The target is a putative SPP1-family phage head-tail adaptor from Aurantimonadaceae.

Target sequence: MPNAGSLKERIAFDAPVMSRDEYGGTVIGWEERTSCRAGLQYRNGGEQVMADRLSGTQTAVITVRRSSATAIITPQWRARDVRSGTIYNIREVRLPPDDPSVVEIMAQSGVAV

Starting antibody Fv, numbered sequentially along each chain: VH: EVQLVESGGGLVQPGKSLKLSCEASGFDFDDYEMHWVRQAPGRGLESVAYINDDGSTIKYADAVKGRFTVSRDNAKNLLFLQMNILKSEDTAMYYCARDQNGLDYWGQGTMVTVSS VL: DIQMTQSPSSLPASLGDRVTINCQASQDIGKFLNWYQQKPGKAPKLLIYYADKLADGVPSRFSGSGSGRDSSFTISSLESEDIGSYYCQQFNNLPFTFGPGTKLEIK

Structure prediction before any mutation:
């Protein structure tokens, strides 16, 4: 299990919700489902780091404790750094077989160059 | 070893208040999301409240919204349920439960009876 | 809230029988469903999470399956210690909701 010292960030997870505007059109909004402490580690080295530099995006691995609230995170959700307001698009959600206590979230933010 | 111990149950009259406590030990309580779940005598399980690790996200069952308040004191390893405006249908065994790949540890429960 | 149903409500069975309990949700919940066992006078115990994964220390005679709105729970060969009530629980949306339970009894 990751200890509290390794999970230094606070990340909120928002699920998409549909609503209607005043003209009856569909609008995709966001509902925060939960927030928790998270480890935030940026990918270093390899092809992913080079692709990020060329595209002006940043890829991170977000690690959270596995619970009923975090186990339901899917790539259609988004992650949001509570402190900075940074929004991450979730690319992949991984349940590592060698550590059943965590969820690993491969996430990507848009970064201005 | 993980332990959860509920207390504060008892017999109360309708319209009165009661505060339940759950004391956690054997794990780092401030890392875990917690739940209150109740069971009326001879009936099934019913979720009451959810609270995330720091208390910033809280959800209630419709039957208790506006009357019950869940809170936690992470420094003291305590989970609370403040129950106001109690009704006879709130009569139940109340459990606290830890959330790790489902509700993996439960207390033994504390009985709340709401009767005139 | 997501409504959950279970069938049967009561299930008499003999030792060694294969036992199946069904659970239905009012909407698609994917695999976000757990199963709990409650023996008389005791707190519930988690048996199955994510529809089909065994919790730690749970015997392999217990299994779960299903996705979407329909899920099932199976005991491959009933033992006397398996008497009790069984509950499904969805965790797709808060508040999480339980099925009404199935009481498993030895004939």

All structures and effects on binding described here are computed by a predictive model, not measured.

## Round 1

Scoring heavy-chain D31N + S56T + N101V with light-chain F91N suggests much poorer binding than the starting design, which remains the working design.

Originally, heavy-chain D31 forms salt bridges with target R37 and R65, and heavy-chain S56 hydrogen-bonds to target S35. Heavy-chain N101 meets target R66 and P100, while light-chain F91 rests against target S68 and I72. The variant cannot be placed reliably, so we cannot tell which substitution matters most.

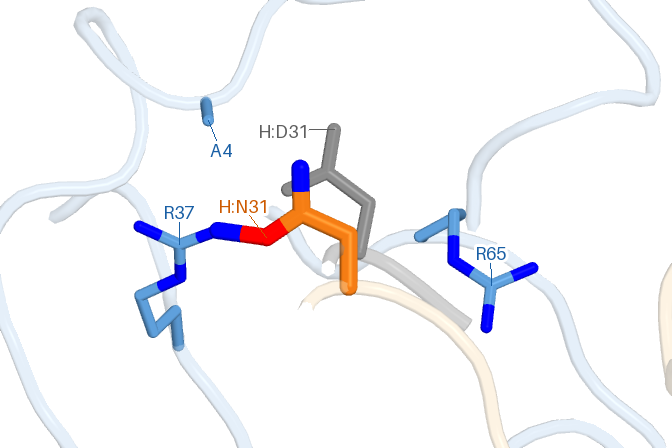
Heavy-chain D31N near target A4, R37 and R65, with the old side chain gray, the new one orange and target residues blue. These views use one predicted model apiece and draw its polar contacts as dashes; the description keeps to bonds found in a majority of the models.

## Round 2

For heavy-chain T57S, the model expects binding to hold about level. Threonine sits against target T34, whereas serine, a methyl group smaller, only grazes target R33, T34 and S35. That packing apparently contributes little. The working design keeps threonine.

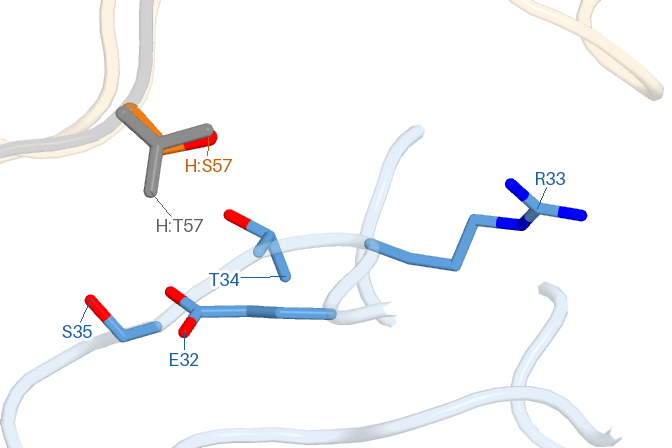
Heavy-chain T57S beside target E32, R33, T34 and S35.

## Round 3

According to the prediction, heavy-chain D30F + N101D makes the binder worse at holding the target, and the pair is dropped.

Phenylalanine lies against target R37 but gives up the salt bridge and backbone hydrogen bond that heavy-chain D30 makes there. Heavy-chain D101 gains a salt bridge to target R66 and loses the hydrogen bond to the backbone of target P100. The new charge pair may not repay these losses, though neither substitution is tested alone.

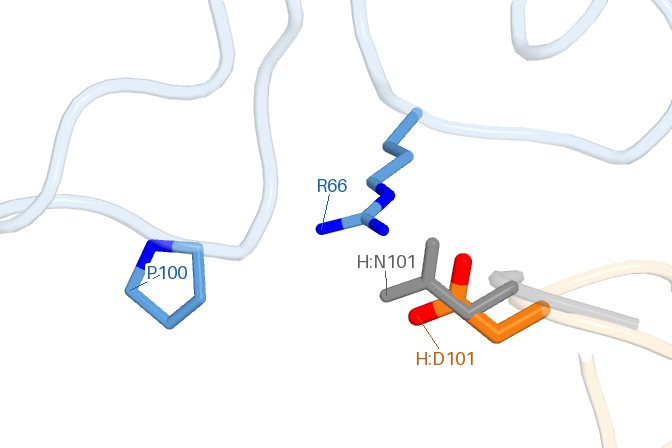
Heavy-chain N101D with target R66 and P100.

## Round 4

Heavy-chain T57S + Q100E + N101F with light-chain N92S is likely a large setback and is not kept.

In the working design, heavy-chain Q100 and N101 hydrogen-bond to the target backbone at R66 and P100, and the backbone of light-chain N92 bonds to target R33. The model finds no dependable arrangement for the variant. Since T57S alone is neutral, suspicion falls on the other substitutions or the combination.

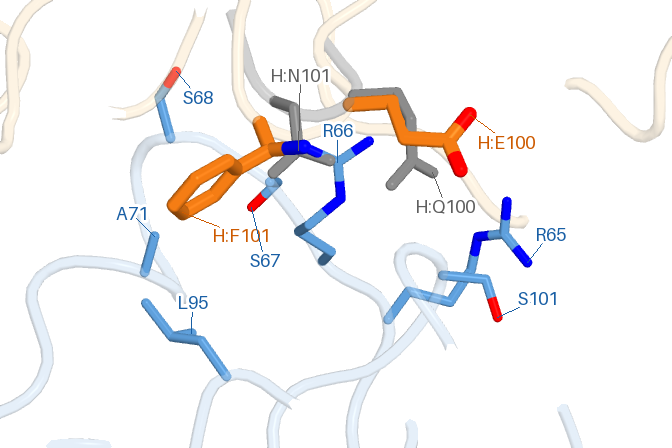
Heavy-chain Q100E + N101F near target R65, R66, S67 and S68.

## Round 5

Scoring heavy-chain D31G + Y32R with light-chain F32L + F91A suggests far weaker binding, so the working design stands.

Heavy-chain G31 bonds to target R65 through its backbone but cannot form the former salt bridges. Heavy-chain R32 puts a positive charge beside that same arginine, where tyrosine offered packing and a hydrogen bond. Light-chain L32 still reaches target I72, but light-chain A91 hardly meets target S68 or I72. Repulsion and lost packing plausibly outweigh new contacts, including a salt bridge from heavy-chain D28 to target R65.

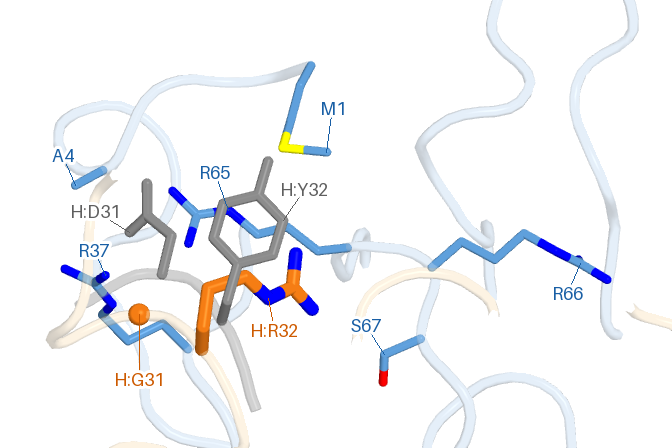
Heavy-chain D31G + Y32R near target M1, A4, R37 and R65.

## Round 6

For heavy-chain E33G with light-chain K31I + F32Y + F91V, the model expects binding to fall sharply. Nothing carries forward.

Glycine removes the side chain that hydrogen-bonds to target S67, and both light-chain rings against target I72 are altered. Light-chain K31 has no consistent contact to lose. The variant's placement is too uncertain to establish a cause.

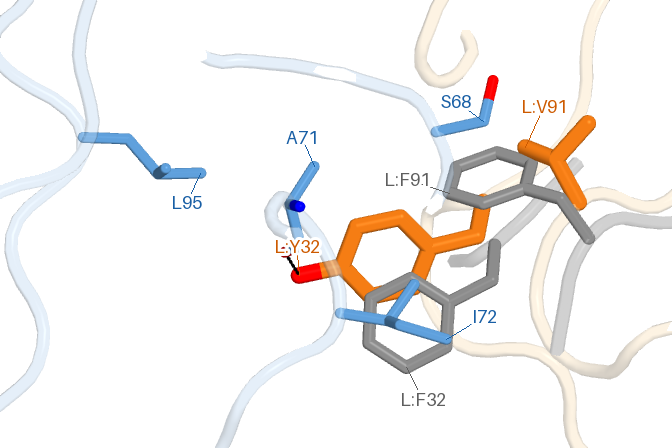
Light-chain F32Y + F91V near target S68, A71, I72 and L95.

## Round 7

According to the prediction, heavy-chain D30E + Y32V + D53Y + G102L leaves the binder much less able to hold the target, and the set is discarded.

Beforehand, heavy-chain D30, Y32 and D53 engage target R37, R65 and R10, respectively, while heavy-chain G102 skims target S68. Lost charge pairing or added bulk could be responsible, but there is no trustworthy structure to check.

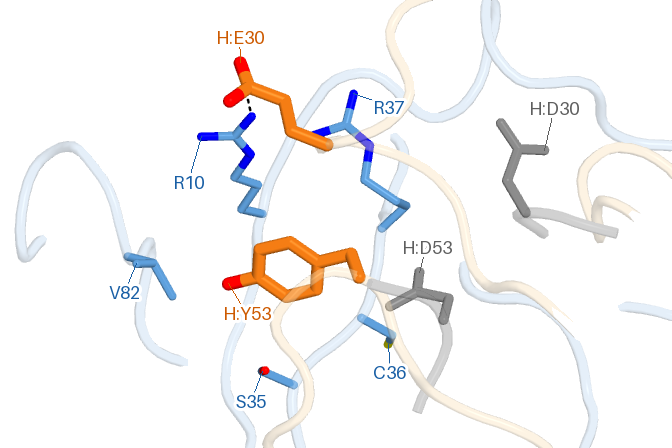
Heavy-chain D30E + D53Y near target R10, S35, C36 and R37.

## Round 8

Heavy-chain E33Y is likely an improvement, and it enters the working design.

Glutamate offers a hydrogen bond to target S67. Tyrosine instead nestles against target T34, C36, S67 and A69, and hydrogen-bonds to T34 and the backbone of S35. Meanwhile, heavy-chain Y50 loses its bond to target T34, and heavy-chain N101 its packing against target R66. As the only substitution, E33Y earns the credit. This patch of small, uncharged residues seems to suit a ring that covers surface while its hydroxyl satisfies polar groups.

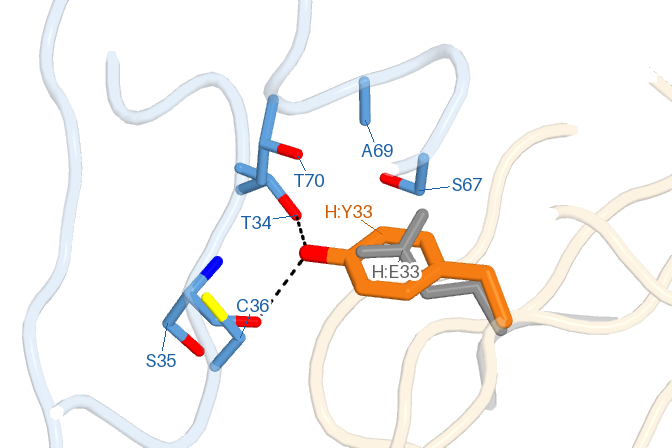
Heavy-chain E33Y among target T34, S35, C36, S67 and A69.

## Round 9

Scoring heavy-chain D31Q + D53L + D54V with light-chain Y50T suggests a steep loss of binding, and the working design is unchanged.

The substitutions remove carboxylates paired with target R10, R37 and R65, along with a ring lying against target R66 and A71. The new contacts cannot be assigned with confidence, but stripping negative charge opposite these arginines is a reasonable explanation.

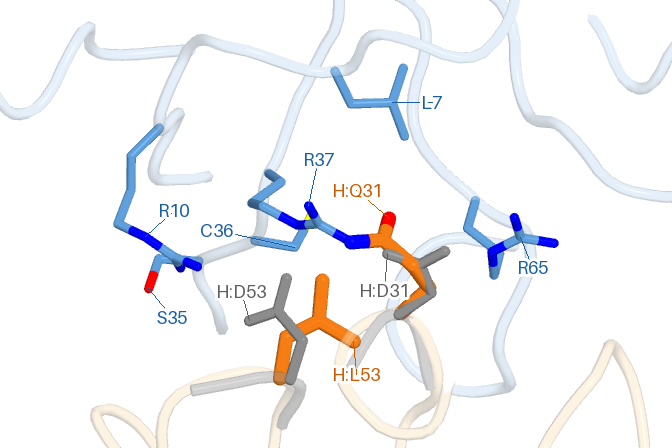
Heavy-chain D31Q + D53L, laid onto the earlier design's pose, near target R10, R37 and R65.

## Round 10

For heavy-chain Y33Q with light-chain N92D, the model expects binding to fall, so neither is adopted.

Glutamine hydrogen-bonds to target T34 and S67 but lacks the ring's broad packing. Light-chain D92 gains a backbone bond to target R33, where asparagine only brushed target I72. Together with round 8, this suggests that hydrogen bonds alone do not replace the tyrosine, although the light-chain substitution may contribute.

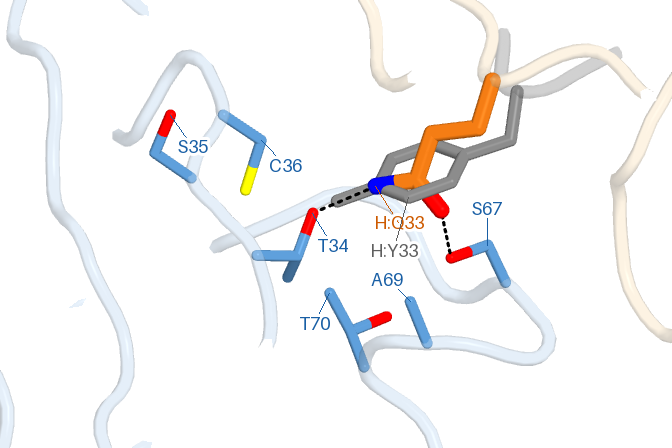
Heavy-chain Y33Q among target T34, C36, S67 and A69.

## Round 11

According to the prediction, heavy-chain Y50L + T57S makes the binder better at holding the target. Both join the working design.

Heavy-chain Y50 by now only skirts target R33 and A69, and leucine makes no lasting target contact. Serine again loosens the packing against target T34, while the backbone of heavy-chain D31 gains a hydrogen bond to target R65. These contacts do not readily explain the gain. Round 2 points toward Y50L, but that comparison uses an earlier design.

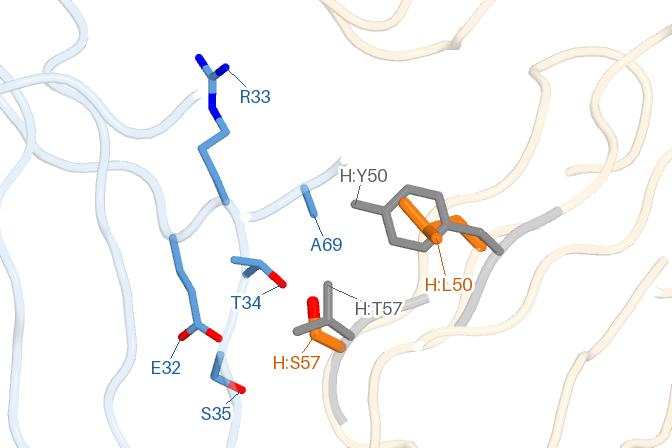
Heavy-chain Y50L + T57S near target R33, T34, S35 and A69.

## Round 12

Heavy-chain D31Y + Q100D + N101L with light-chain N92S is likely an improvement, and the whole set carries forward.

Heavy-chain Y31 surrenders the salt bridges to target R37 and R65 but spreads across target P2, N3, A4, L7 and both arginines, hydrogen-bonding to the backbone of N3 and A4. Heavy-chain D100 forms salt bridges with target R65 and R66, where glutamine offered only hydrogen bonds, and heavy-chain D30 regains its bridge to target R37.

Heavy-chain L101 trades the bond to target P100 for packing against target R66, joined by light-chain Y49. Light-chain position 92 remains marginal. No substitution is isolated, but the ring may be affordable because other aspartates now pair with the arginines.

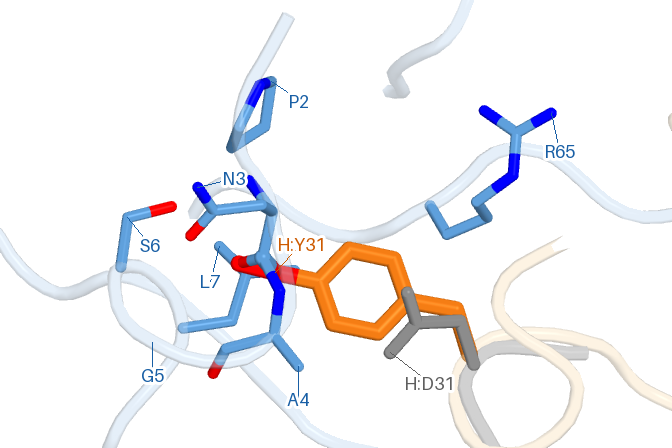
Heavy-chain D31Y near target P2, N3, A4, L7 and R65.

## Round 13

Scoring heavy-chain S56Y + S57Y suggests poorer binding, so both serines stay.

Heavy-chain Y56 exchanges a hydrogen bond to target S35 for packing against target R10. Heavy-chain Y57 turns a glancing contact into packing along target E32, R33 and T34, with a bond to the R33 backbone. However, heavy-chain D53 loses its salt bridge to target R10, and heavy-chain N52 a bond to target S35. The rings seem to disturb a polar network worth more than the surface they add.

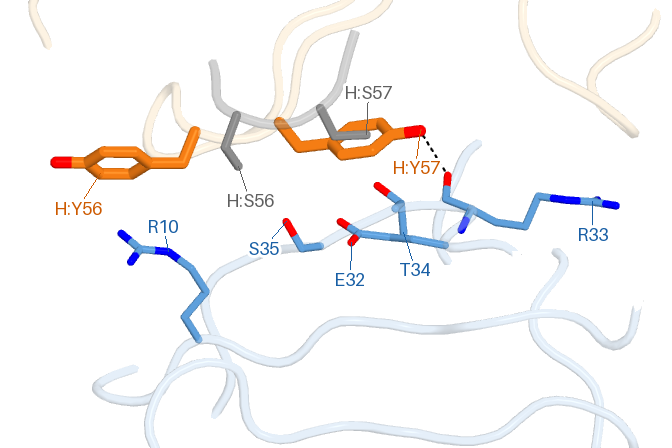
Heavy-chain S56Y + S57Y near target R10, E32, R33, T34 and S35.

## Round 14

For heavy-chain Y31R + L101N, the model expects binding to drop steeply, and the pair is rejected.

Of the tyrosine's broad footprint, arginine retains only target A4, and it brings like charge near target R37. Asparagine recovers its bond to target P100, but target R66 loses its packing partners and its salt bridge with heavy-chain D100. Both sites probably contribute.

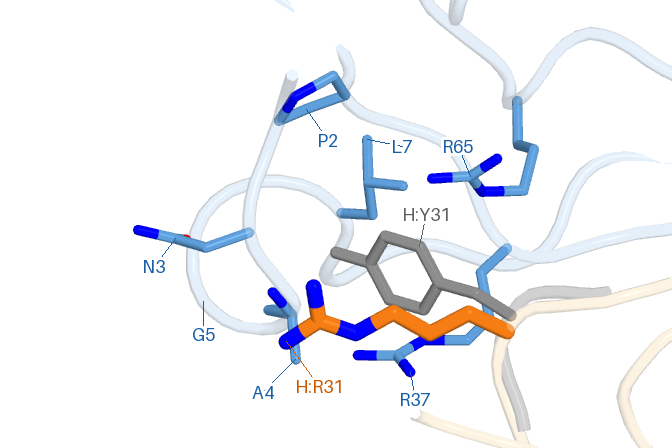
Heavy-chain Y31R near target A4, L7, R37 and R65.

## Round 15

According to the prediction, heavy-chain D54A + S57T + D100A with light-chain Y50V weakens the binder's hold. The working design stands.

The alanines forfeit the aspartates' salt bridges to target R10, R65 and R66, and valine loses the tyrosine's contact with target L95. Threonine restores packing against target T34, and heavy-chain L101 reaches target S67 and A71, but this apparently cannot make up the losses.

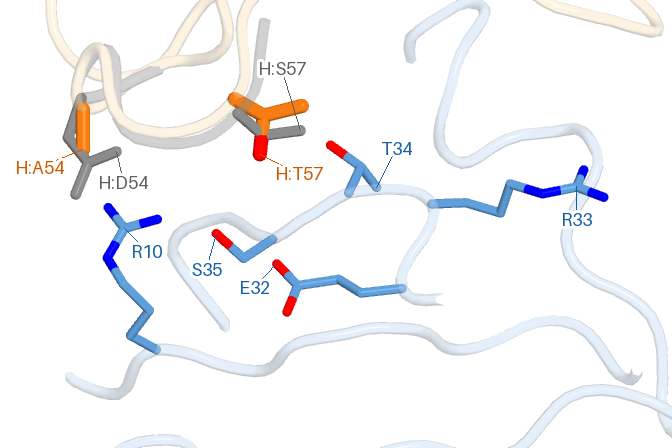
Heavy-chain D54A + S57T near target R10, T34 and S35.

## Round 16

Heavy-chain D53S is likely a major setback and is not retained.

Aspartate pairs with target R10, lies against target C36 and hydrogen-bonds to the backbone of target R37. Serine sustains none of this. Heavy-chain D30 and Y31 also lose contacts with target R37, despite gains elsewhere by heavy-chain S56 and K59. Such widespread change from one substitution suggests that D53 anchors this part of the interface.

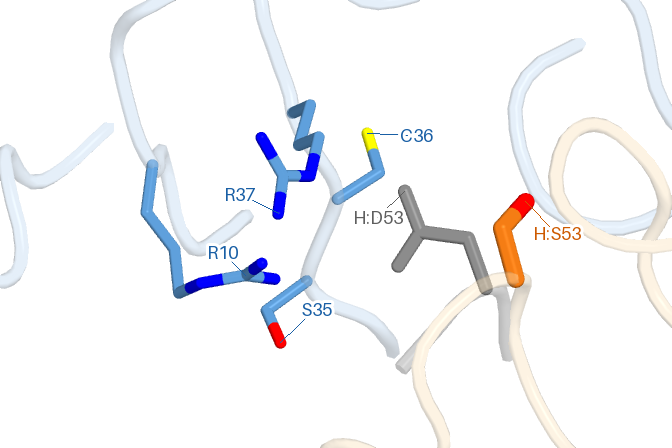
Heavy-chain D53S near target R10, S35, C36 and R37.

## What the target wants

The best design comes from round 12 and is predicted to bind far better than the start, with a confidently modelled interface. It carries heavy-chain D31Y + E33Y + Y50L + T57S + Q100D + N101L and light-chain N92S.

Final sequence: VH: EVQLVESGGGLVQPGKSLKLSCEASGFDFDYYYMHWVRQAPGRGLESVALINDDGSSIKYADAVKGRFTVSRDNAKNLLFLQMNILKSEDTAMYYCARDDLGLDYWGQGTMVTVSS VL: DIQMTQSPSSLPASLGDRVTINCQASQDIGKFLNWYQQKPGKAPKLLIYYADKLADGVPSRFSGSGSGRDSSFTISSLESEDIGSYYCQQFSNLPFTFGPGTKLEIK

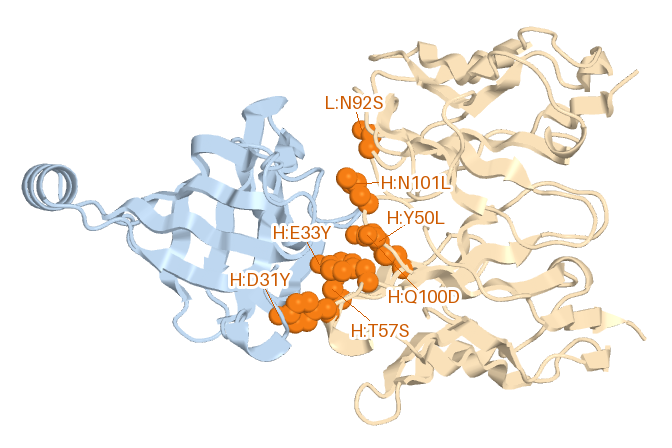
The final complex, with the target pale blue, the binder pale orange and side chains that differ from the start as orange spheres.

The predictions favor acidic side chains facing the target's arginines: heavy-chain D53 and D54 at target R10, heavy-chain D30 at target R37, and heavy-chain D100 at target R65 and R66. They also favor tyrosines at heavy-chain positions 31 and 33, where packing combines with hydrogen bonds to the target backbone. Evidence is clearest for heavy-chain Y33 and D53, each isolated by a single substitution.

Around this core, the favored design keeps small polar residues at heavy-chain 52, 56 and 57, leucine at heavy-chain 101 against target R66, and light-chain F32 and F91 against target I72. The predictions argue against positive charge at heavy-chain 31 or 32, bulky rings at heavy-chain 56 and 57 together, and removing an arginine's acidic partner without compensation.